# Side-chain substitutions in a minibinder against chorismate mutase

The target was chorismate mutase from Nocardiaceae.

Target sequence: MADFQHSTGTDAHGEIAQTHDRNPGDDLEKFRRQLDAIDATLLETVRERLLLCLQIGEWKRTSHVPMMQPSRVHVVQERARQFARQHNLSPEFFSSLYELLIAETCRLEDLVIDGPEANVENVRESVGPRSGLTR

Starting minibinder sequence: SRQREQEVREILEFKREFKEEVRELKEEVRDSDGDDYDDLKEELRDKVESFRRLYRFFRQRIRDREDREELDRIQEEVEEIVR

Co-folded model of the target and the binder:
Amino acid sequence: MADFQHSTGTDAHGEIAQTHDRNPGDDLEKFRRQLDAIDATLLETVRERLLLCLQIGEWKRTSHVPMMQPSRVHVVQERARQFARQHNLSPEFFSSLYELLIAETCRLEDLVIDGPEANVENVRESVGPRSGLTR
Amino acid sequence: SRQREQEVREILEFKREFKEEVRELKEEVRDSDGDDYDDLKEELRDKVESFRRLYRFFRQRIRDREDREELDRIQEEVEEIVR
């Protein structure tokens, strides 16, 4: 069974070489797949965060609420630092991570609010939203 | 825009309030005479670092020269408090 009787791995598929012994390359590849899955979730979560912030920003714009809430910028950064401390991770790394997230949100908002009419189509397609800060 | 002007006012007001928090914590450190001293000093250090981080972030968003100068003055006052 190990060699799958197609040990030459050729019935359109000749990959039987790893039926008996653990190959260090297989272990590394398993770790890489785990990281790839985590990274996919991370990227999607960041995208979702940016989109929600933009939706909130558009609501703020049409409701005449201020775009940036500076106390909220402070709160989310301090929350990230506390999370890092609780998990024995770097507070500096986590506050820097949130600086990047907030700065990108603000940059996108600026493009929509201050942008020339060239951004009109993006606004129409992106029914939502502009927020620099979700809190 | 008007929303940006309001944003700047809120930034400056928040920084002034945060400066007073730094001043109050500095006074607590100065007046400390017990087991809390080292913890209060670390808390002060963290708060000052947060103040400096927010300064850099907010300064990039303020485009008006006089508003930037006001933010710079608030920052210098904090640096004097903790010097």
């Amino acid at each position: 069974m190990a060699d799958f009787q197609h040990s030459t791995g050729t019935d359109a598929h000749g990959e039987i070489a790893q039926t008996h012994d653990r190959n260090p390359g297989d272990d590394l590849e398993k770790f890489r797949r785990q990281l790839d899955a985590i990274d996919a979730t991370l990227l999607e979560t960041v995208r979702e965060r940016l989109l929600l912030c933009l939706q909130i920003g558009e609501w703020k714009r049409t409701s005449h609420v201020p775009m940036m809430q500076p106390s909220r910028v402070h709160v989310v950064q301090e929350r990230a630092r506390q999370f890092a401390r609780q998990h024995n991770l770097s507070p500096e790394f986590f506050s820097s991570l949130y600086e990047l997230l907030i700065a990108e949100t603000c940059r996108l908002e600026d493009l929509v609010i201050d942008g020339p009419e060239a951004n009109v189509e993006n606004v129409r397609e992106s029914v939502g939203p502009r927020s620099g800060l979700t809190r | 825009s008007r929303q940006r002007e309001q944003e700047v006012r809120e930034i400056l007001e928040f920084k002034r309030e945060f400066k007073e928090e730094v001043r109050e914590l500095k006074e607590e450190v100065r007046d400390s005479d017990g087991d809390d001293y080292d913890d209060l000093k670390e808390e002060l250090r963290d708060k000052v670092e947060s103040f400096r981080r927010l300064y850099r972030f907010f300064r990039q968003r303020i485009r008006d020269r006089e508003d930037r100068e006001e933010l710079d003055r608030i920052q210098e006052e904090v640096e004097e408090i903790v010097r």

All structures and binding outcomes here came from computation, and none was measured.

1. In the presence of R4->Y and D46->Q, predicted binding appeared diminished relative to the starting design, which remained the parent. Binder R4, on the first helix, had formed salt bridges with target D110 and D114, while D46, on the second, had only grazed target R81 and R85. The mutant could not be placed reliably. Both substitutions removed a charge facing opposite charges, so either could have contributed.

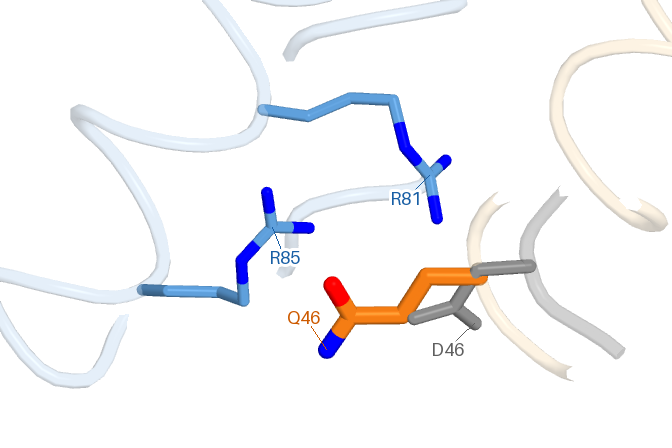
Binder D46->Q near target R81 and R85, with the old side chain in gray, the new one in orange and target residues in blue. Throughout, dashed lines are the polar contacts of just the one model drawn; the text goes by what most predictions agree on, which may be fewer bonds.

2. Q3->H was evaluated, and this binder was predicted to bind about as strongly as the parent. Near the start of the first helix, glutamine had hydrogen-bonded to the backbone of target K60 and V65, whereas histidine found no lasting partner. Those hydrogen bonds therefore seemed to add little. The substitution was not kept.

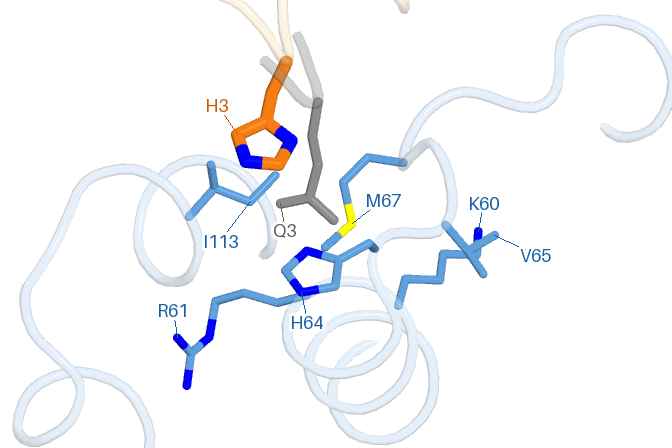
Binder Q3->H with target K60, H64, V65 and their neighbors.

3. Taken as a pair, D46->Q and F57->W gave a mutant that, by prediction, may well have bound less tightly than the parent. Binder F57, on the second helix, had nestled against target M68, V73, I102 and A103. Tryptophan may have been too bulky for this hydrophobic patch, but no dependable complex emerged, and the lost charge at binder position 46 could also have mattered. Both were dropped.

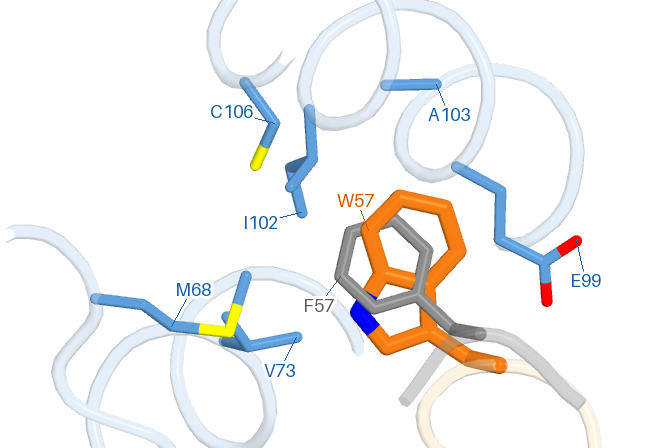
Binder F57->W among target M68, V73, I102 and A103.

4. Computed binding after F14->V, F18->H and R61->M was, tentatively, much reduced, and the parent stayed. On the first helix, F14 had covered target P70, S71 and H74, with F18 also leaning on H74. On the second, binder R61 had lain against target M68 and C106 and paired with D110. The substitutions shrank one aromatic residue, made another more polar and removed a positive charge. The mutant's position was uncertain, and these effects could not be separated.

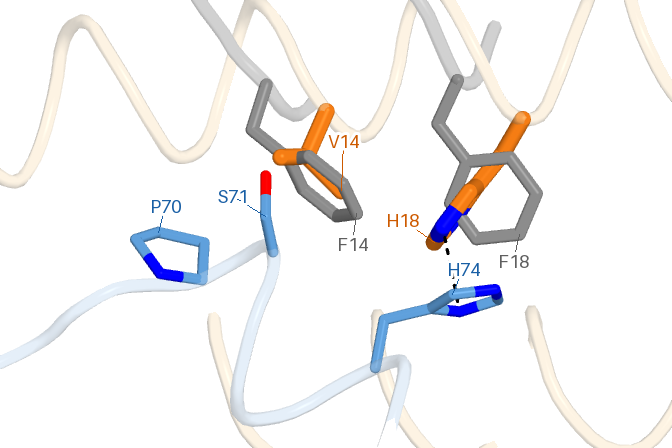
Binder F14->V and F18->H beside target P70, S71 and H74.

5. E7->M with F58->M, versus the parent, came out far weaker in the prediction. Binder E7 and F58 had met target M68 from different helices, and F58 had also touched target P70. Methionine is hydrophobic, but its flexible chain may have been a poor replacement for a flat, rigid ring. With no trustworthy arrangement for the mutant, losing the glutamate was an equally open explanation. Neither change was retained.

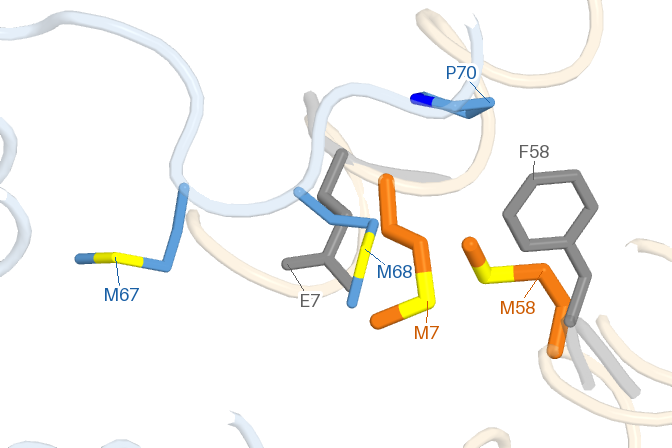
Binder F58->M and E7->M around target M67, M68 and P70.

6. Per the calculation, E7->M with E10->Q appeared to compromise binding severely, and both were discarded. These first-helix glutamates had rested against the target, E7 on M68 and E10 on P66 and P70. Neither had formed a salt bridge, and the mutant had no well-defined binding position, so the contacts did not explain why neutral replacements of similar size fared so poorly.

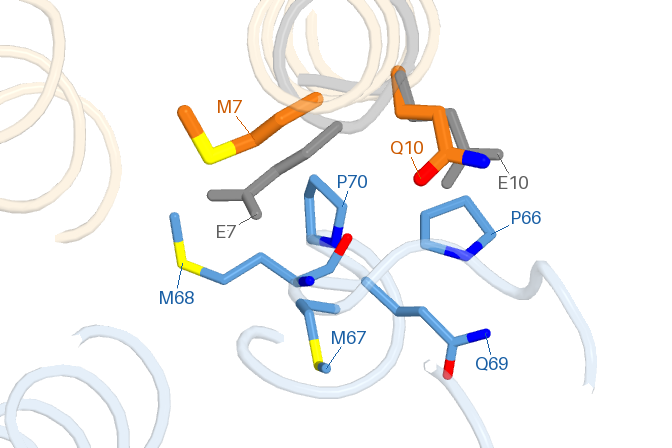
Binder E10->Q and E7->M along the target stretch from P66 to P70.

7. In the presence of R4->K, E10->D and L54->F, modelled binding appeared greatly diminished, leaving the parent in place. Binder R4 had paired with target D110 and D114, E10 had touched target P66 and P70, and L54, on the second helix, had sat against target H74. The first two substitutions preserved charge but shortened reach, while the third added a bulky ring. Crowding or poorer salt bridges were plausible causes, though no reliable complex was available to distinguish them.

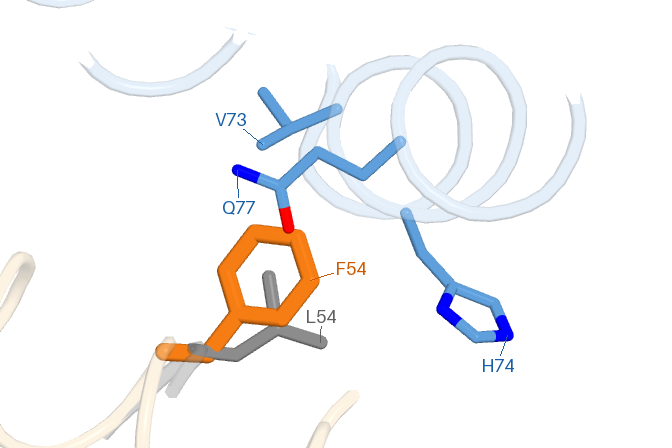
Binder L54->F, overlaid on the parent's pose, near target V73, H74 and Q77.

8. Evaluated next, R53->S was expected to bind about as strongly as the parent. The second-helix arginine had formed salt bridges with target E92 and E99 and lain against R81, S95 and E99, uncomfortably near the positive charge of R81. Serine merely brushed target Q77, S95 and E99. Elsewhere, binder D46 gained contact with target R85, and binder E10 lost target P66. Relief from repulsion may have offset the lost attractions. The parent kept its arginine.

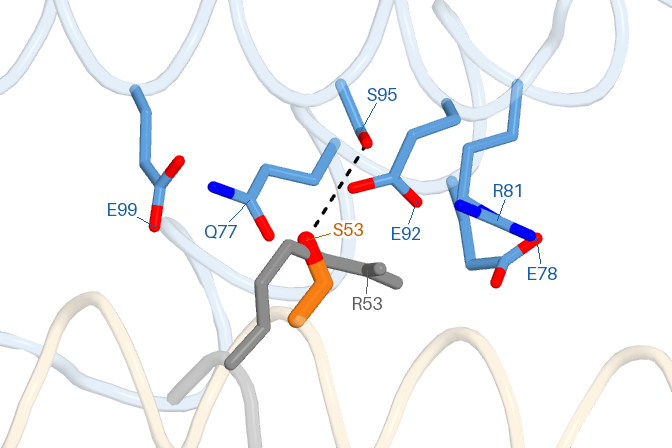
Binder R53->S with target Q77, R81, E92, S95 and E99.

9. Taken alone, I11->Y may well have bound far less tightly than the parent, according to the model, and it was rejected. The first-helix isoleucine had fitted against target M68 and P70, a natural setting for a compact hydrophobic side chain. Tyrosine probably brought too much length or polarity to that surface, although the mutant could not be positioned well enough to show a clash.

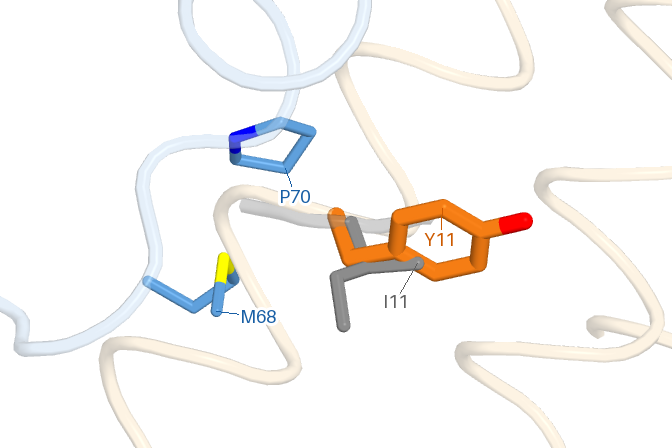
Binder I11->Y facing target M68 and P70.

10. Predicted binding after E10->K was sharply reduced, tentatively, so the parent stood. Binder E10 had contacted target P66 and P70, and the lysine mutant found no convincing placement. Prolines carry no charge, so those contacts offered no direct explanation. One possibility was that reversing the charge upset the wider electrostatic balance, within the binder or across the interface.

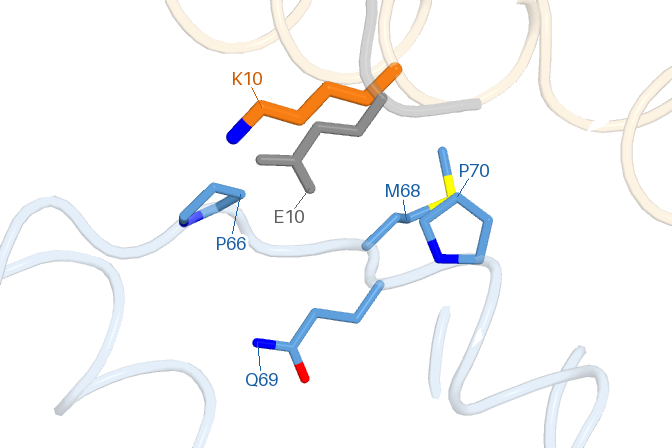
Binder E10->K near target P66, M68, Q69 and P70.

11. Q3->E, E10->D and E42->D, versus the parent, were together predicted to be stronger, and all were carried forward. Binder position 3 exchanged its hydrogen bonds to the backbone of target K60 and V65 for packing and a hydrogen bond with H64, in a target loop. The shorter D10 kept target P70 but lost P66. Position 42, on the second helix, had no persistent target contact before or after, and binder F57 lost touch with target M68. Glutamate is a good hydrogen-bond partner for histidine, which could explain the gain, but no mutant isolated it.

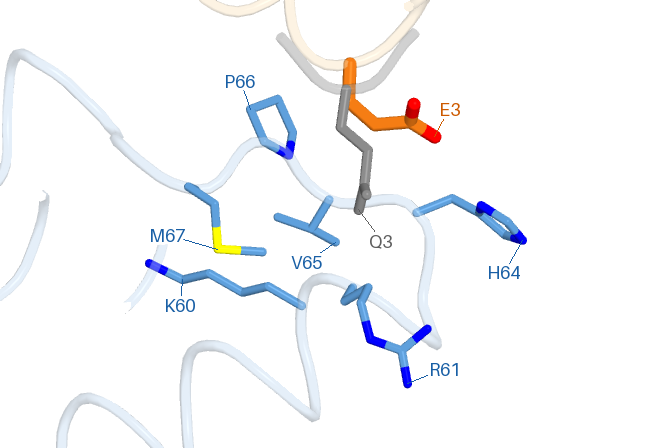
Binder Q3->E beside target K60, H64, V65 and P66.

12. Per the prediction, L54->Q appeared to compromise binding heavily relative to the new parent, and it was not adopted. Binder L54 had pressed against target H74, while the mutant's contacts were unresolved. Glutamine is close to leucine in size but ends in a polar amide. It may have been costly to bury, whether against the target or between the binder's own helices.

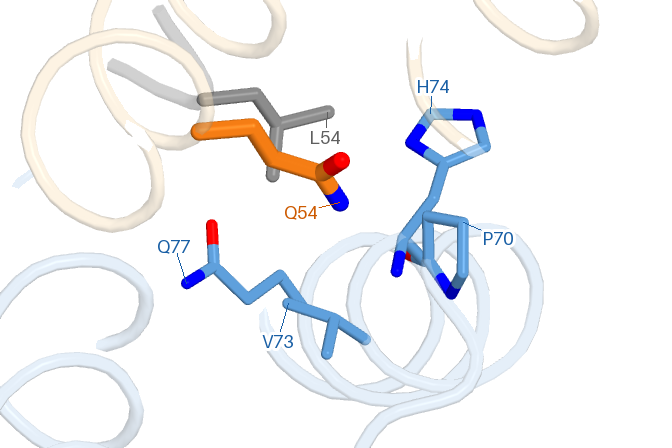
Binder L54->Q, superimposed on the parent's pose, with target P70, V73, H74 and Q77.

13. In the presence of F14->H, computed binding appeared greatly diminished, and the parent kept phenylalanine. That ring had spread across P70, S71 and H74 on a target helix. Histidine is also flat, but smaller and more polar, and the mutant had no clear docking position. In this parent, the interface may have depended on the hydrophobic cover that F14 supplied.

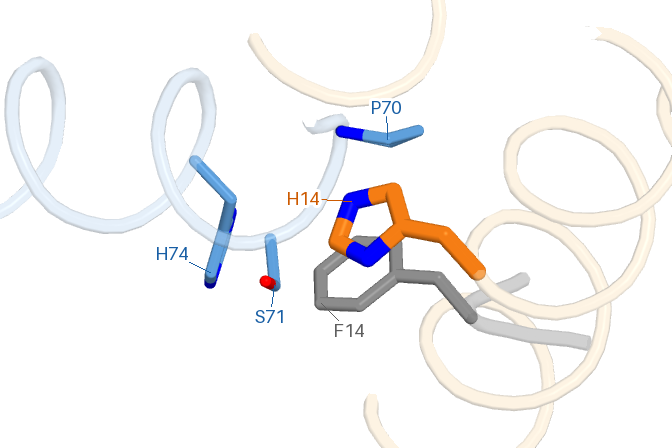
Binder F14->H opposite target P70, S71 and H74.

14. E7->M, F14->N and S50->E were evaluated together, and this binder was predicted to bind far more weakly than the parent. Binder E7 had touched target M68, F14 had covered target P70, S71 and H74, and S50, on the second helix, had hydrogen-bonded to target E78. Asparagine removed the ring, and glutamate at position 50 would have put one acid beside another. Either might have hurt, as might the methionine, but the bound arrangement was uncertain. None was kept.

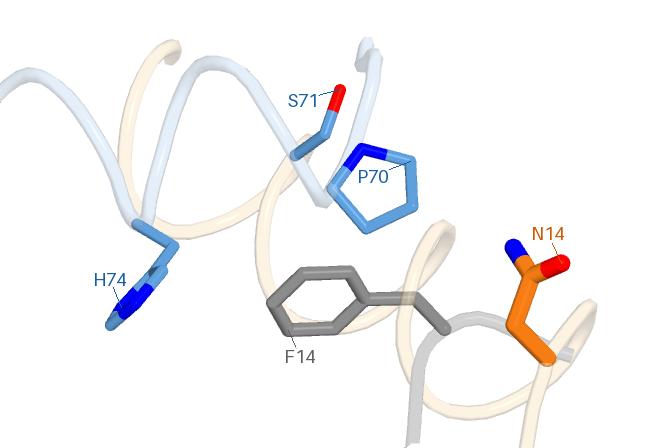
Binder F14->N, laid onto the parent's pose, near target P70, S71 and H74.

15. Taken together, S50->R and R53->K may well have left the binder far less tightly bound than the parent in the model, and both were set aside. Binder S50 had hydrogen-bonded to target E78, while R53 had bridged to target E92 and E99, touched S95 and hydrogen-bonded to S96. No credible complex emerged. Since serine had been tolerated at position 53 in the earlier parent, suspicion fell somewhat more on placing a long, positive side chain at position 50, near target R81, though this was not tested separately.

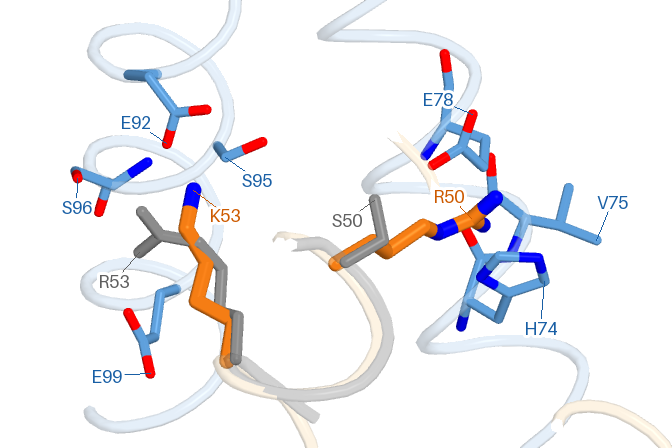
Binder R53->K and S50->R, overlaid on the parent's pose, with target H74, E78, E92, S96 and E99.

16. Modelled binding after F58->L was, tentatively, much reduced, so F58 stayed. Its ring had lain against target M68 and P70, and the leucine mutant could not be located on the target with any certainty. Hydrophobic character alone seemed insufficient here. The breadth of the aromatic ring probably mattered, a reading also consistent with the earlier mutant containing F58->M.

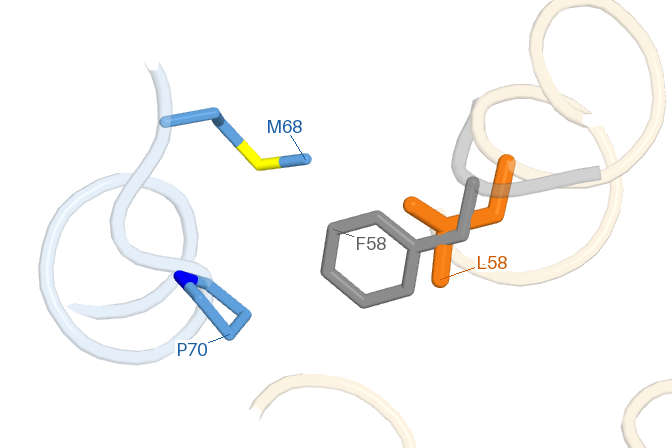
Binder F58->L next to target M68 and P70.

17. F57->L, versus the parent, was far stronger in predicted binding, and this mutant became the parent. Leucine kept the contacts with target I102 and A103, gave up V73 and reached E99. Elsewhere, binder E7 gained packing against target P66 and a hydrogen bond to the backbone of M68. Binder R53 gained a hydrogen bond to target S95 and no longer sat close to target R81, although binder E49 lost a salt bridge to that arginine. The smaller side chain may have let both helices settle more comfortably, which would also fit the decline in the mutant containing F57->W.

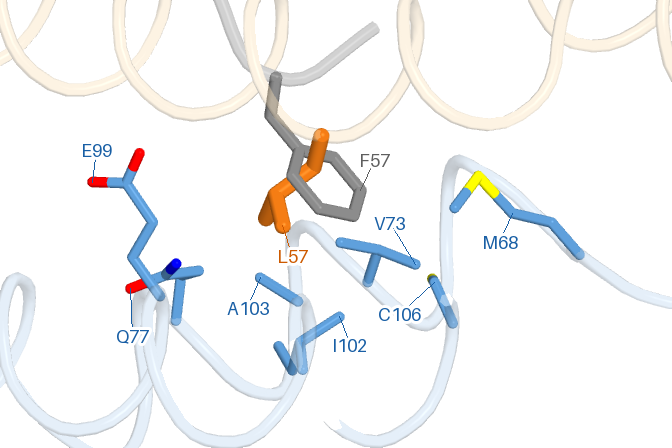
Binder F57->L among target V73, E99, I102 and A103.

18. Per the calculation, F14->H with S50->I appeared to boost binding over the parent, and both were kept. Binder H14 preserved the packing against target P70, S71 and H74 and added a hydrogen bond to H74. Binder I50 traded serine's hydrogen bond for packing against target Q77, E78 and R81, whose long side chains offer nonpolar stems. The gain came even though binder R53 was again near the like charge of target R81. F14->H alone had fared very poorly, so I50, the inherited L57 or both may have accommodated the histidine or outweighed its cost.

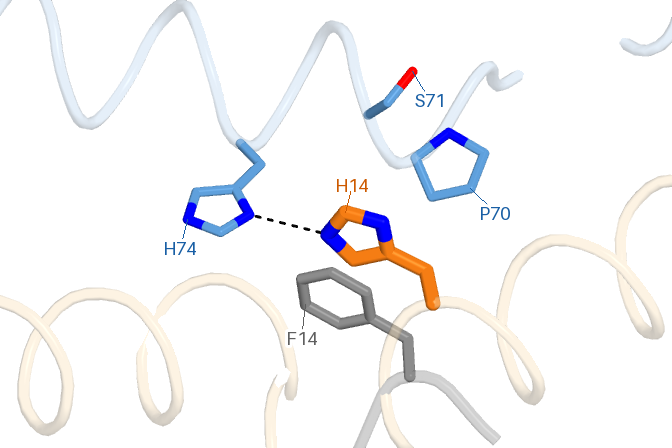
Binder F14->H alongside target P70, S71 and H74.

The best design overall was this last mutant, carrying Q3->E, E10->D, F14->H, E42->D, S50->I and F57->L. It was predicted to bind far better than the starting design, and its interface was modelled with confidence.

Final minibinder sequence: SREREQEVRDILEHKREFKEEVRELKEEVRDSDGDDYDDLKDELRDKVEIFRRLYRLFRQRIRDREDREELDRIQEEVEEIVR

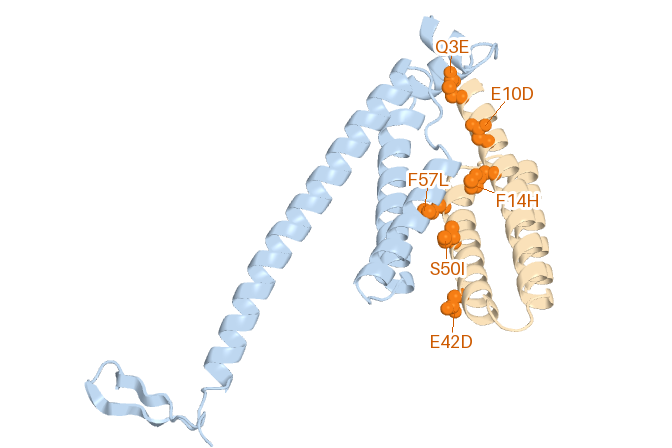
The whole final complex, with the target in pale blue, the binder in pale orange and side chains that differ from the start as orange spheres.

The predictions favored a closely fitted hydrophobic center over target M68, P70, V73 and H74. On the binder, that meant a compact isoleucine at position 11, leucine at 54 and an aromatic ring at 58, with F18 alongside. Against target I102 and A103, position 57 did much better with leucine than with phenylalanine. Position 14 carried a ring in every favored design, though histidine succeeded only in the company of I50 and L57.

Around that center, the favored design matched the target's polar groups. Binder R4, R61 and R63 faced the acidic patch of target D110 and D114, binder R53 and R56 paired with target E99, and binder D46 paired with target R81 and R85. Acidic residues at binder positions 3, 7 and 10 lined the target from H64 to P70. Not every polar contact seemed essential, since the starting design gave up those of Q3 or R53 with little predicted change.

The clearest things to avoid, on these predictions, were tyrosine at binder position 11, lysine at 10, glutamine at 54, leucine at 58 and histidine at 14 without its accompanying changes. Methionine at 7, tryptophan at 57 and long charged side chains at 50 also appeared only in disfavored mutants, but always with other substitutions, so the case against each was less certain.